How does an antibody grip a surface where acidic side chains sit beside greasy patches of helix and exposed loop backbone? Covering such a site strips water from all of them, and each needs different compensation. Our target is a DNA-binding transcriptional regulator of the ArsR family from Alphaproteobacteria, and our binder is an antibody Fv.

The target: MNIQELEKNSENAANFLKLLASGPRLLILCQLVEGEQNVGTLAERTGLRMTTVSQHMALMRAQSVVSTRRDGTTIYYSLASPIVEEVLAVLHKGFCE

The starting Fv: VH: EVKLVESEGGLVQPGSSMKFSCTASGFTIEDYTMAWVRQVPGKGLEWVANIQKDGGYKDYLDSLKSRFIISRDNAKNILYLQMSSLKSEDTATYYCARIDLIIFEEYWGQGTTLTVSS VL: DIVMTQSQKFMSTSVGDRVSVTCKASQNIGYRLAWYQQKPGQSPKALIYSASLRASGVPDRFTGSGSGTDFTLTINNVQSEDLAYFCQQYLTKPWTFGGGTKLEIK

Predicted starting complex, target first:
Amino acid sequence: MNIQELEKNSENAANFLKLLASGPRLLILCQLVEGEQNVGTLAERTGLRMTTVSQHMALMRAQSVVSTRRDGTTIYYSLASPIVEEVLAVLHKGFCE
Amino acid sequence: EVKLVESEGGLVQPGSSMKFSCTASGFTIEDYTMAWVRQVPGKGLEWVANIQKDGGYKDYLDSLKSRFIISRDNAKNILYLQMSSLKSEDTATYYCARIDLIIFEEYWGQGTTLTVSS
Amino acid sequence: DIVMTQSQKFMSTSVGDRVSVTCKASQNIGYRLAWYQQKPGQSPKALIYSASLRASGVPDRFTGSGSGTDFTLTINNVQSEDLAYFCQQYLTKPWTFGGGTKLEIK
Repeated sequence: MNIQELEKNSENAANFLKLLASGPRLLILCQLVEGEQNVGTLAERTGLRMTTVSQHMALMRAQSVVSTRRDGTTIYYSLASPIVEEVLAVLHKGFCE
Repeated sequence: EVKLVESEGGLVQPGSSMKFSCTASGFTIEDYTMAWVRQVPGKGLEWVANIQKDGGYKDYLDSLKSRFIISRDNAKNILYLQMSSLKSEDTATYYCARIDLIIFEEYWGQGTTLTVSS
Repeated sequence: DIVMTQSQKFMSTSVGDRVSVTCKASQNIGYRLAWYQQKPGQSPKALIYSASLRASGVPDRFTGSGSGTDFTLTINNVQSEDLAYFCQQYLTKPWTFGGGTKLEIK
């Protein structure tokens, strides 16, 4: 891997970590470990307001951390990549022991 | 050692009620999502109900939620499944399970058999 | 409900073989797929989460692959205690299992 590729990869990893550096976003991501959820259910289970959840989901979708599925008027969010789950597992073992 | 032991099963008539208990040891059930899963002869495995850690949110298989109630007694470390209006299709082996999908872990009990027959 | 189909109910094999168990989802489930093993007289045991991530303590002779609708569990070095394997989706509730694939060891 040349130095330009290493720098690009490090920037991508840093941006991913910055996106996870949010207590509210980590709570939402943990709820998605068990499968897709709509904004209403996420708000109920995290204790966050629906508008706050929607704003976080927009940020995470823009960075491909979550993906969406439409069913009529309802949008369901799910984790887009196994790396999110692997990071959550590491954080859980480190901070919830 | 994590251990889950379901109460004794039985043979009951249609329309009866029955309650299974699952005694947990080696961990505190309040800290985990707990579930009941059944294995129906010829039909296979089905998630029956779960009760989430913290807050105790409950989810049920839709076809069962009018007749089945999951609950827990945190002081006794026991998970329950209350079943009413039992039907022959409820005949199955029932498993108690501890689930933690964040760290990719599941523990299942040995199972207990319910037979619903005239 | 998402229907999970394991088209082969039985597969003949021998100790030491490599076998592949397949599973098809009725709709795109991404990678939200788990594999379970059930040995004779025992409760099911989770082997794989997220289509390819092994559960703790699961030997590397079990590998999972696939995404979307088509998934495979590859079992290397089949052992005499290997009996039945189930796939399960956990994208959309209710979480649903495939009908299972039983290995017939010869």

Every structure and verdict on binding here comes from a computed interface, not a measurement. Binder residues carry H: or L: for the heavy or light chain, numbered sequentially along each, and target residues have no prefix. Each mutant is made from the parent, the best design so far.

H:Ile102, in CDR-H3, rests against Cys30, Val33 and His92, while L:Thr92, in CDR-L3, hydrogen-bonds to Glu36. Is H:Ile102 to Arg, with L:Thr92 to Asp, bad news for binding? Yes, predicted binding suffers badly. No reliable pose emerges. A charge in a greasy patch and an acid beside a glutamate are both plausible causes.

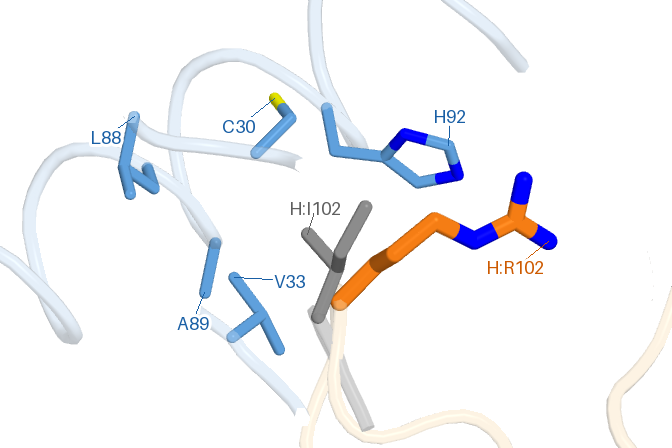
H:Ile102 to Arg, with the old side chain gray, the new one orange, and target residues including Val33, Leu88 and His92 blue. In every panel, a dashed line is a polar contact in that particular model; the text follows the consensus of the predictions, so the two can differ.

H:Asp59, in CDR-H2, only grazes Arg45. L:Arg32, in CDR-L1, hydrogen-bonds to the backbone of Leu32 and Val33, lies against Val33 and forms a salt bridge with Glu85. How would you describe the impact of H:Asp59 to Tyr with L:Arg32 to Leu? Strongly negative, by prediction. The complex is too uncertain to read, but suspicion falls on leucine, which can make none of arginine's polar side-chain bonds.

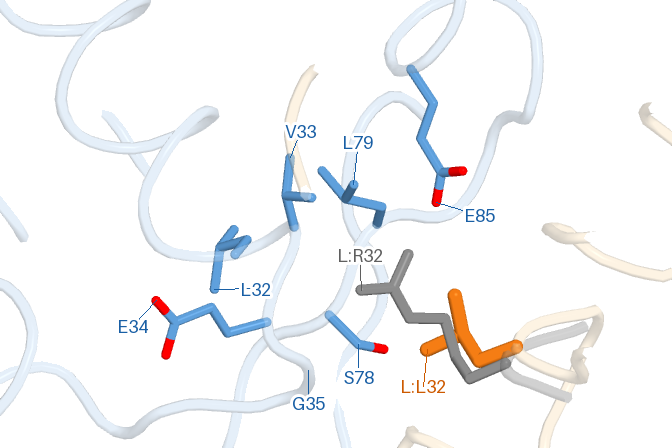
L:Arg32 to Leu, near Leu32, Val33 and Glu85.

L:Tyr31, in CDR-L1, covers Leu79 through Pro82 and Glu85, hydrogen-bonding to Glu85 and the backbone of Leu79 and Ser81. L:Leu53, in CDR-L2, touches Pro82 and Glu86. Could you tell me whether L:Tyr31 to Gly with L:Leu53 to Phe is likely to hurt? Yes, it is predicted to hurt greatly. The Fv has no dependable placement. Glycine may leave a gap and loosen the loop, or phenylalanine may crowd the helix.

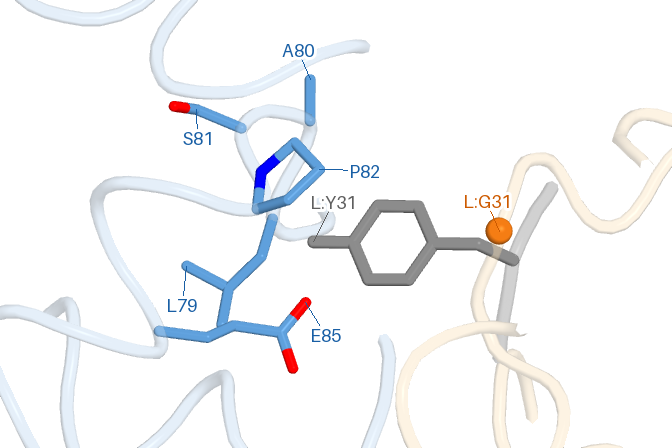
L:Tyr31 to Gly, beside Leu79 through Pro82 and Glu85.

Is L:Tyr31 to Phe alone bad news, given those same hydrogen bonds? No, the prediction is about level, and the parent stays. Phenylalanine touches only Pro82. Elsewhere, H:Ile102 gains Leu88 and H:Phe104 loses Glu85. The tyrosine's bonds seem worth little overall, perhaps because they merely replace bonds to water.

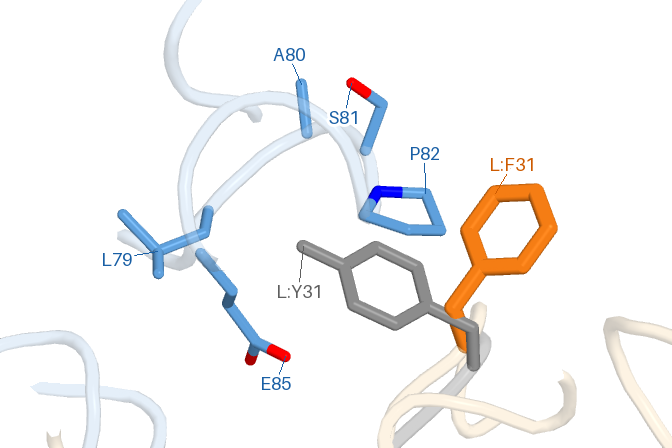
L:Tyr31 to Phe, with Leu79 through Pro82 and Glu85.

L:Leu91, in CDR-L3, leans on Glu36 and shares a backbone-to-backbone hydrogen bond with it. What impact would you expect from L:Leu91 to Asn, together with L:Tyr31 to Ile over the Leu79 to Pro82 stretch? A positive one, says the prediction, and this mutant becomes the parent.

L:Ile31 sits on Ala80 and Pro82. L:Asn91 keeps the backbone bond and adds hydrogen bonds to Glu36 and Ser78. Nearby, L:Arg32 reaches Leu79 and L:Lys93 pairs with Glu34, though CDR-H3 gives up some packing. An amide plausibly suits this polar spot better than leucine, while isoleucine supplies compact nonpolar cover, but neither change can take sole credit.

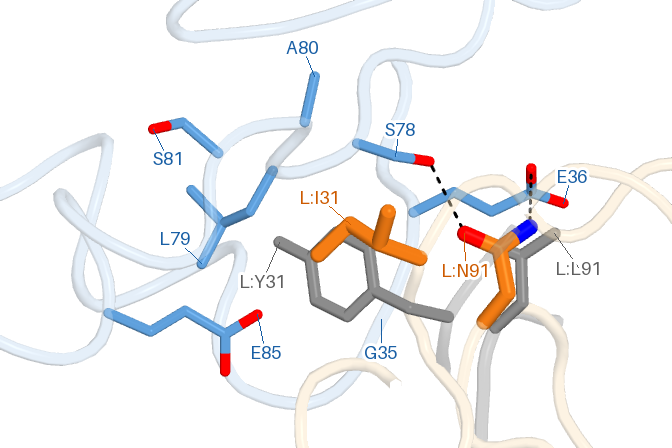
L:Tyr31 to Ile and L:Leu91 to Asn, among Glu36, Ser78, Leu79 and Ala80.

H:Ile103, in CDR-H3, lies against Ala89 and Lys93, and L:Arg32 now holds Leu32, Val33, Leu79 and Glu85. Is H:Ile103 to Asp with L:Arg32 to Leu likely to harm the interaction? Yes, the predicted harm is large. No credible pose remains. Any attraction between aspartate and Lys93 apparently fails to repay the loss of a hydrophobic side chain and the arginine's network.

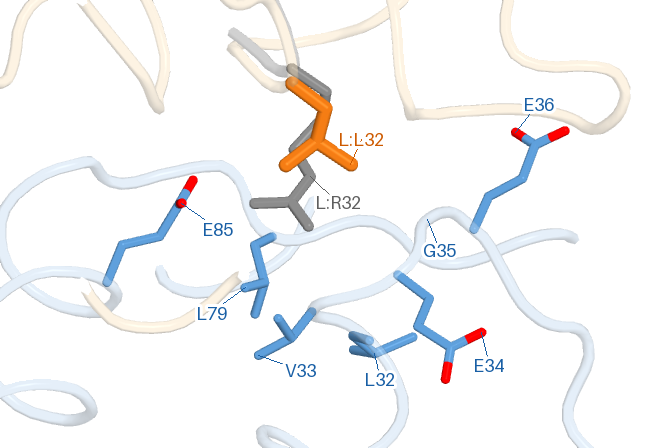
L:Arg32 to Leu, laid onto the parent's pose beside Leu32, Val33, Leu79 and Glu85.

L:Lys93, in CDR-L3, has that salt bridge to Glu34. Frankly, is L:Lys93 to Glu bad news? Yes, computed binding falls sharply. There is no trustworthy geometry to inspect, but reversing the charge probably turns attraction into repulsion along an acidic loop.

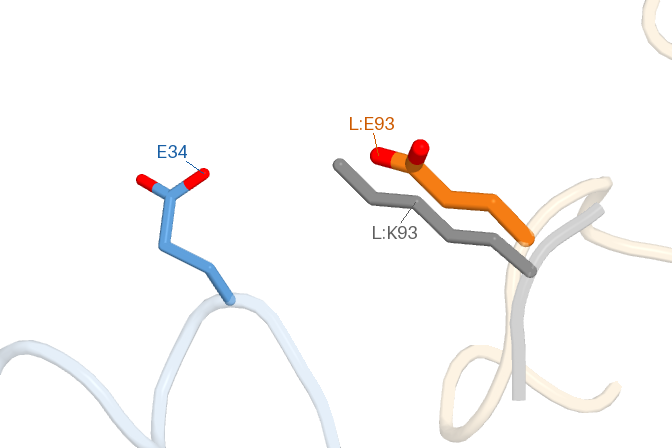
L:Lys93 to Glu, with Glu34.

The framework residue L:Tyr49 just brushes Glu85, while L:Ser50, in CDR-L2, hydrogen-bonds to it and touches Pro82. How would you rate L:Tyr49 to Arg with L:Ser50 to Asp? Negative, according to the model. The arginine finds no lasting partner, the aspartate sits close to Glu85, and light-chain packing on Val33, Ala80 and Pro82 thins. Repulsion between the acids may outweigh the heavy chain's new contacts, which include a salt bridge to Arg45.

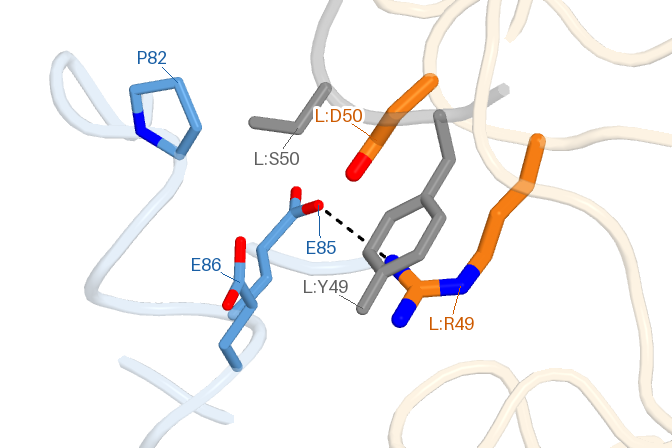
L:Ser50 to Asp and L:Tyr49 to Arg, near Pro82, Glu85 and Glu86.

In this parent, H:Ile102 nestles among Val33, Leu88 and His92. Would you expect H:Ile102 to Ser to hurt? Yes, predicted binding weakens. Serine touches His92 and hydrogen-bonds to it, but reaches neither Val33 nor Leu88. The new polar bond seems poor payment for uncovering those hydrophobic side chains.

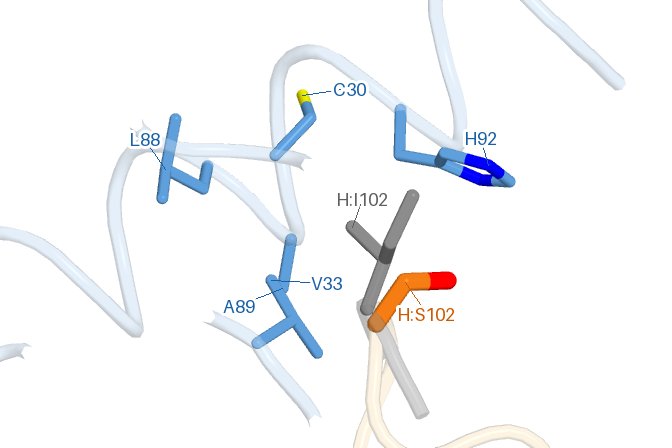
H:Ile102 to Ser, with Val33, Leu88 and His92.

Is H:Ile102 to Leu, at that same patch, bad news? No, good news: predicted binding rises, and this mutant becomes the parent. Leucine keeps Val33, Leu88 and His92, while H:Phe104 settles onto Glu85 and Ala89. Those neighbouring gains also appear with serine, so they cannot be the whole explanation. Leucine, which branches farther from the backbone, may simply fit better.

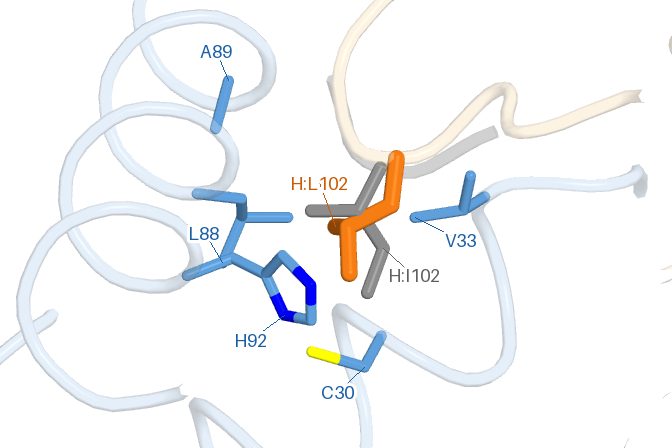
H:Ile102 to Leu, with Val33, Leu88 and His92.

Next door, H:Leu101 lies along Glu34. How would you describe the impact of H:Leu101 to Asn? Severely negative, as computed. The model cannot place the Fv with confidence, so contacts offer no explanation. Glutamate does have a nonpolar stem, which leucine may cover better than an amide can.

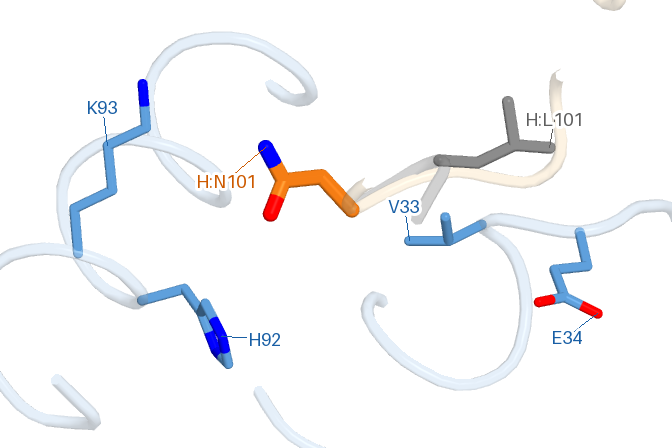
H:Leu101 to Asn, laid onto the parent's pose near Val33, Glu34, His92 and Lys93.

L:Tyr90, in CDR-L3, skims Val33, Glu34, Gly35 and Glu85, and L:Arg32 still links Leu32, Val33, Leu79 and Glu85. Could you say whether L:Arg32 to Lys with L:Tyr90 to Leu will hurt? Yes, the modelled interaction is weaker. Lysine retains the salt bridge and the Val33 backbone bond, but loses the Leu32 bond and arginine's packing. Leucine only grazes Glu34 and Gly35. Either change could loosen the fit.

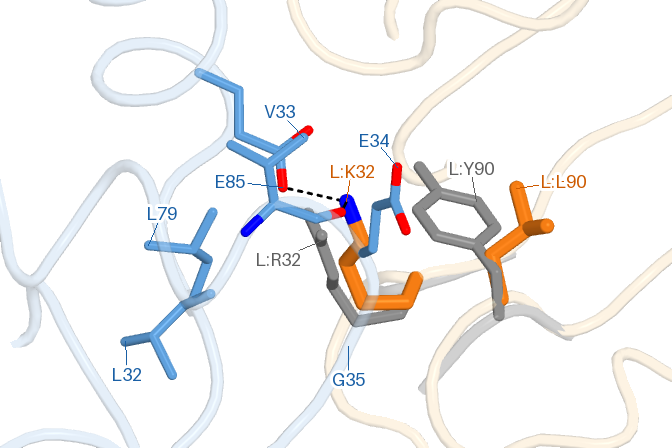
L:Arg32 to Lys and L:Tyr90 to Leu, near Leu32 through Gly35 and Glu85.

Is L:Arg32 to Lys bad news by itself, starting from those same contacts? Yes, predicted binding suffers. This time lysine keeps both backbone bonds, Leu79 and the salt bridge. Yet its packing against Val33 goes, as do the bonds from L:Asn91 to Ser78 and L:Trp95 to Glu34. Charge alone seems insufficient, and arginine's broad, flat end may help hold its neighbours in register.

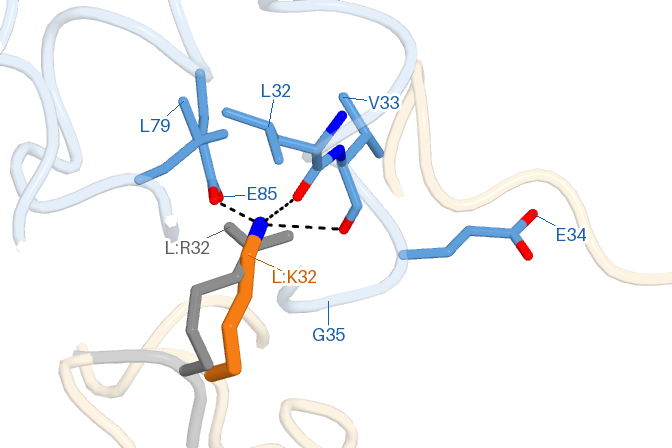
L:Arg32 to Lys, with Leu32, Val33, Leu79 and Glu85.

L:Thr92 both touches Glu36 and hydrogen-bonds to it. What is the impact of L:Thr92 to His? Negative, by prediction. Histidine preserves both contacts and adds a hydrogen bond to Arg69, while L:Asn91 loses its packing against Glu36. The contacts do not clearly explain the decline.

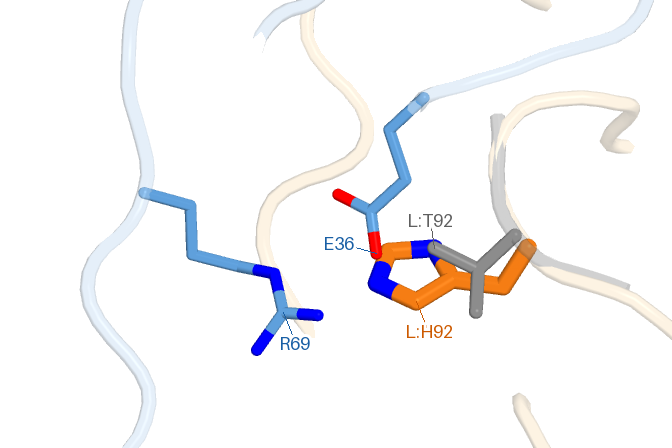
L:Thr92 to His, with Glu36 and Arg69.

Return to L:Arg32, bonded to Glu85 and the backbone of Leu32 and Val33. Is L:Arg32 to Glu likely to hurt? Yes, the computed loss is large. No convincing pose results. A carboxylate cannot donate hydrogen bonds to backbone carbonyls, and it presumably repels Glu85.

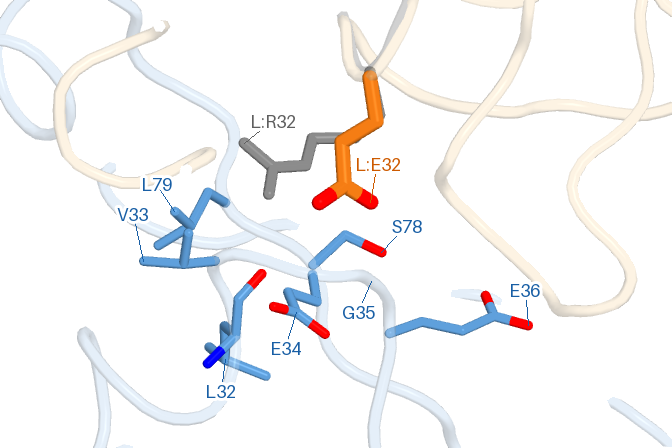
L:Arg32 to Glu, laid onto the parent's pose near Leu32 through Glu36 and Leu79.

H:Tyr57, in CDR-H2, has no consistent partner in this parent, while H:Phe104, in CDR-H3, rests on Glu85 and Ala89. Is H:Tyr57 to Ser with H:Phe104 to Lys bad news? No, predicted binding improves, and both changes pass into the parent. Lysine still lies against Glu85 and now forms a salt bridge with it, although H:Ile103 slips off Ala89. The serine makes no lasting contact. The charge pair is the likelier cause, but neither change is tested alone.

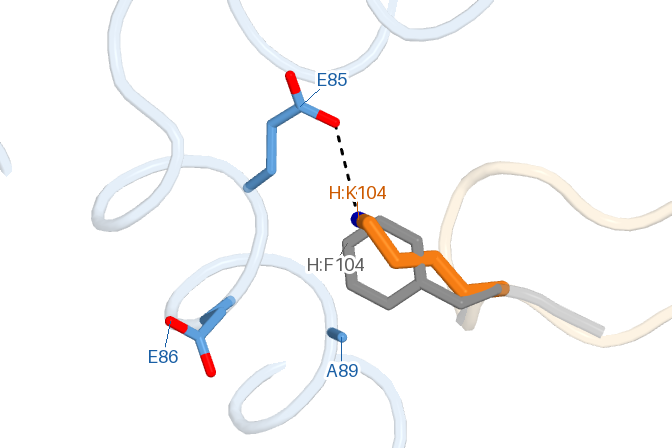
H:Phe104 to Lys, with Glu85, Glu86 and Ala89.

L:Ile31 now covers Ala80, Ser81 and Pro82. How would you judge L:Ile31 to Trp? Negative, the model says. Tryptophan keeps Ser81 and Pro82 but misses Ala80. Despite some gains elsewhere, L:Arg32 loses Leu79, L:Ser50 loses its bond to Glu85, and H:Ile103 leaves Lys93. The bulky ring may nudge the whole interface.

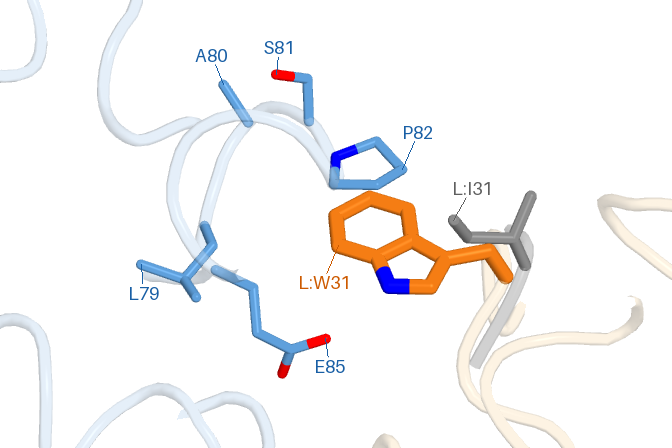
L:Ile31 to Trp, with the parent laid onto the new pose beside Leu79 through Pro82 and Glu85.

L:Trp95, in CDR-L3, presses against Glu34 and hydrogen-bonds to its backbone, while L:Arg32 holds its usual partners. Would L:Arg32 to Leu with L:Trp95 to Lys hurt the interaction? Yes, heavily, according to the prediction. The binding mode becomes uncertain. A new positive charge near Glu34 probably cannot replace two side chains that grip the target's backbone.

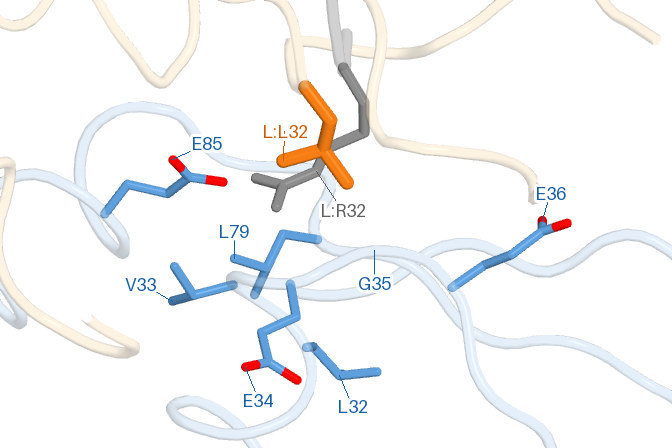
L:Arg32 to Leu, with Leu32 through Glu36, Leu79 and Glu85.

The best design therefore carries L:Tyr31 to Ile, L:Leu91 to Asn, H:Ile102 to Leu, H:Tyr57 to Ser and H:Phe104 to Lys. It is predicted to bind far better than the start, through a confidently modelled interface.

Its sequence: VH: EVKLVESEGGLVQPGSSMKFSCTASGFTIEDYTMAWVRQVPGKGLEWVANIQKDGGSKDYLDSLKSRFIISRDNAKNILYLQMSSLKSEDTATYYCARIDLLIKEEYWGQGTTLTVSS VL: DIVMTQSQKFMSTSVGDRVSVTCKASQNIGIRLAWYQQKPGQSPKALIYSASLRASGVPDRFTGSGSGTDFTLTINNVQSEDLAYFCQQYNTKPWTFGGGTKLEIK

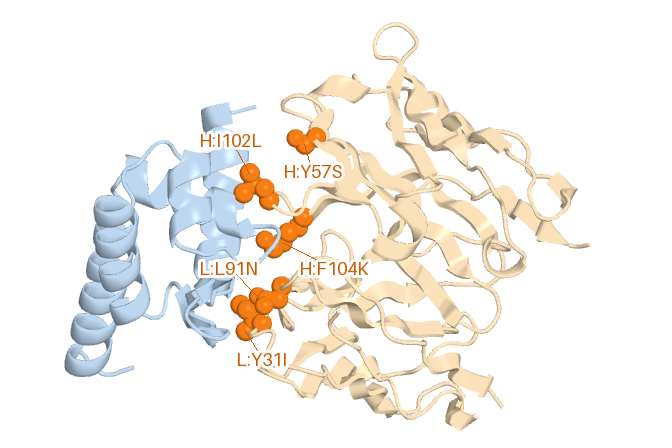
The whole final complex, with the target pale blue, the binder pale orange, and side chains that differ from the start as orange spheres.

So what does this target want? The predictions favor arginine at L:32, tying the Leu32 and Val33 backbone to Glu85, where even lysine falls short. Around that glutamate they favor lysine at H:104 and serine at L:50, and near Glu36 and Ser78 an amide at L:91, though these preferences rest on paired changes. Threonine at L:92 and tryptophan at L:95 complete the modelled hold on the acidic loop. The predictions also favor aliphatic side chains: leucine at H:102 against Val33, Leu88 and His92, leucine at H:101 along Glu34 and, less certainly, isoleucine at H:103 and L:31. They argue against acids at L:32, L:93 and probably L:50, against polar replacements at H:101 and H:102, and against tryptophan at L:31 or histidine at L:92.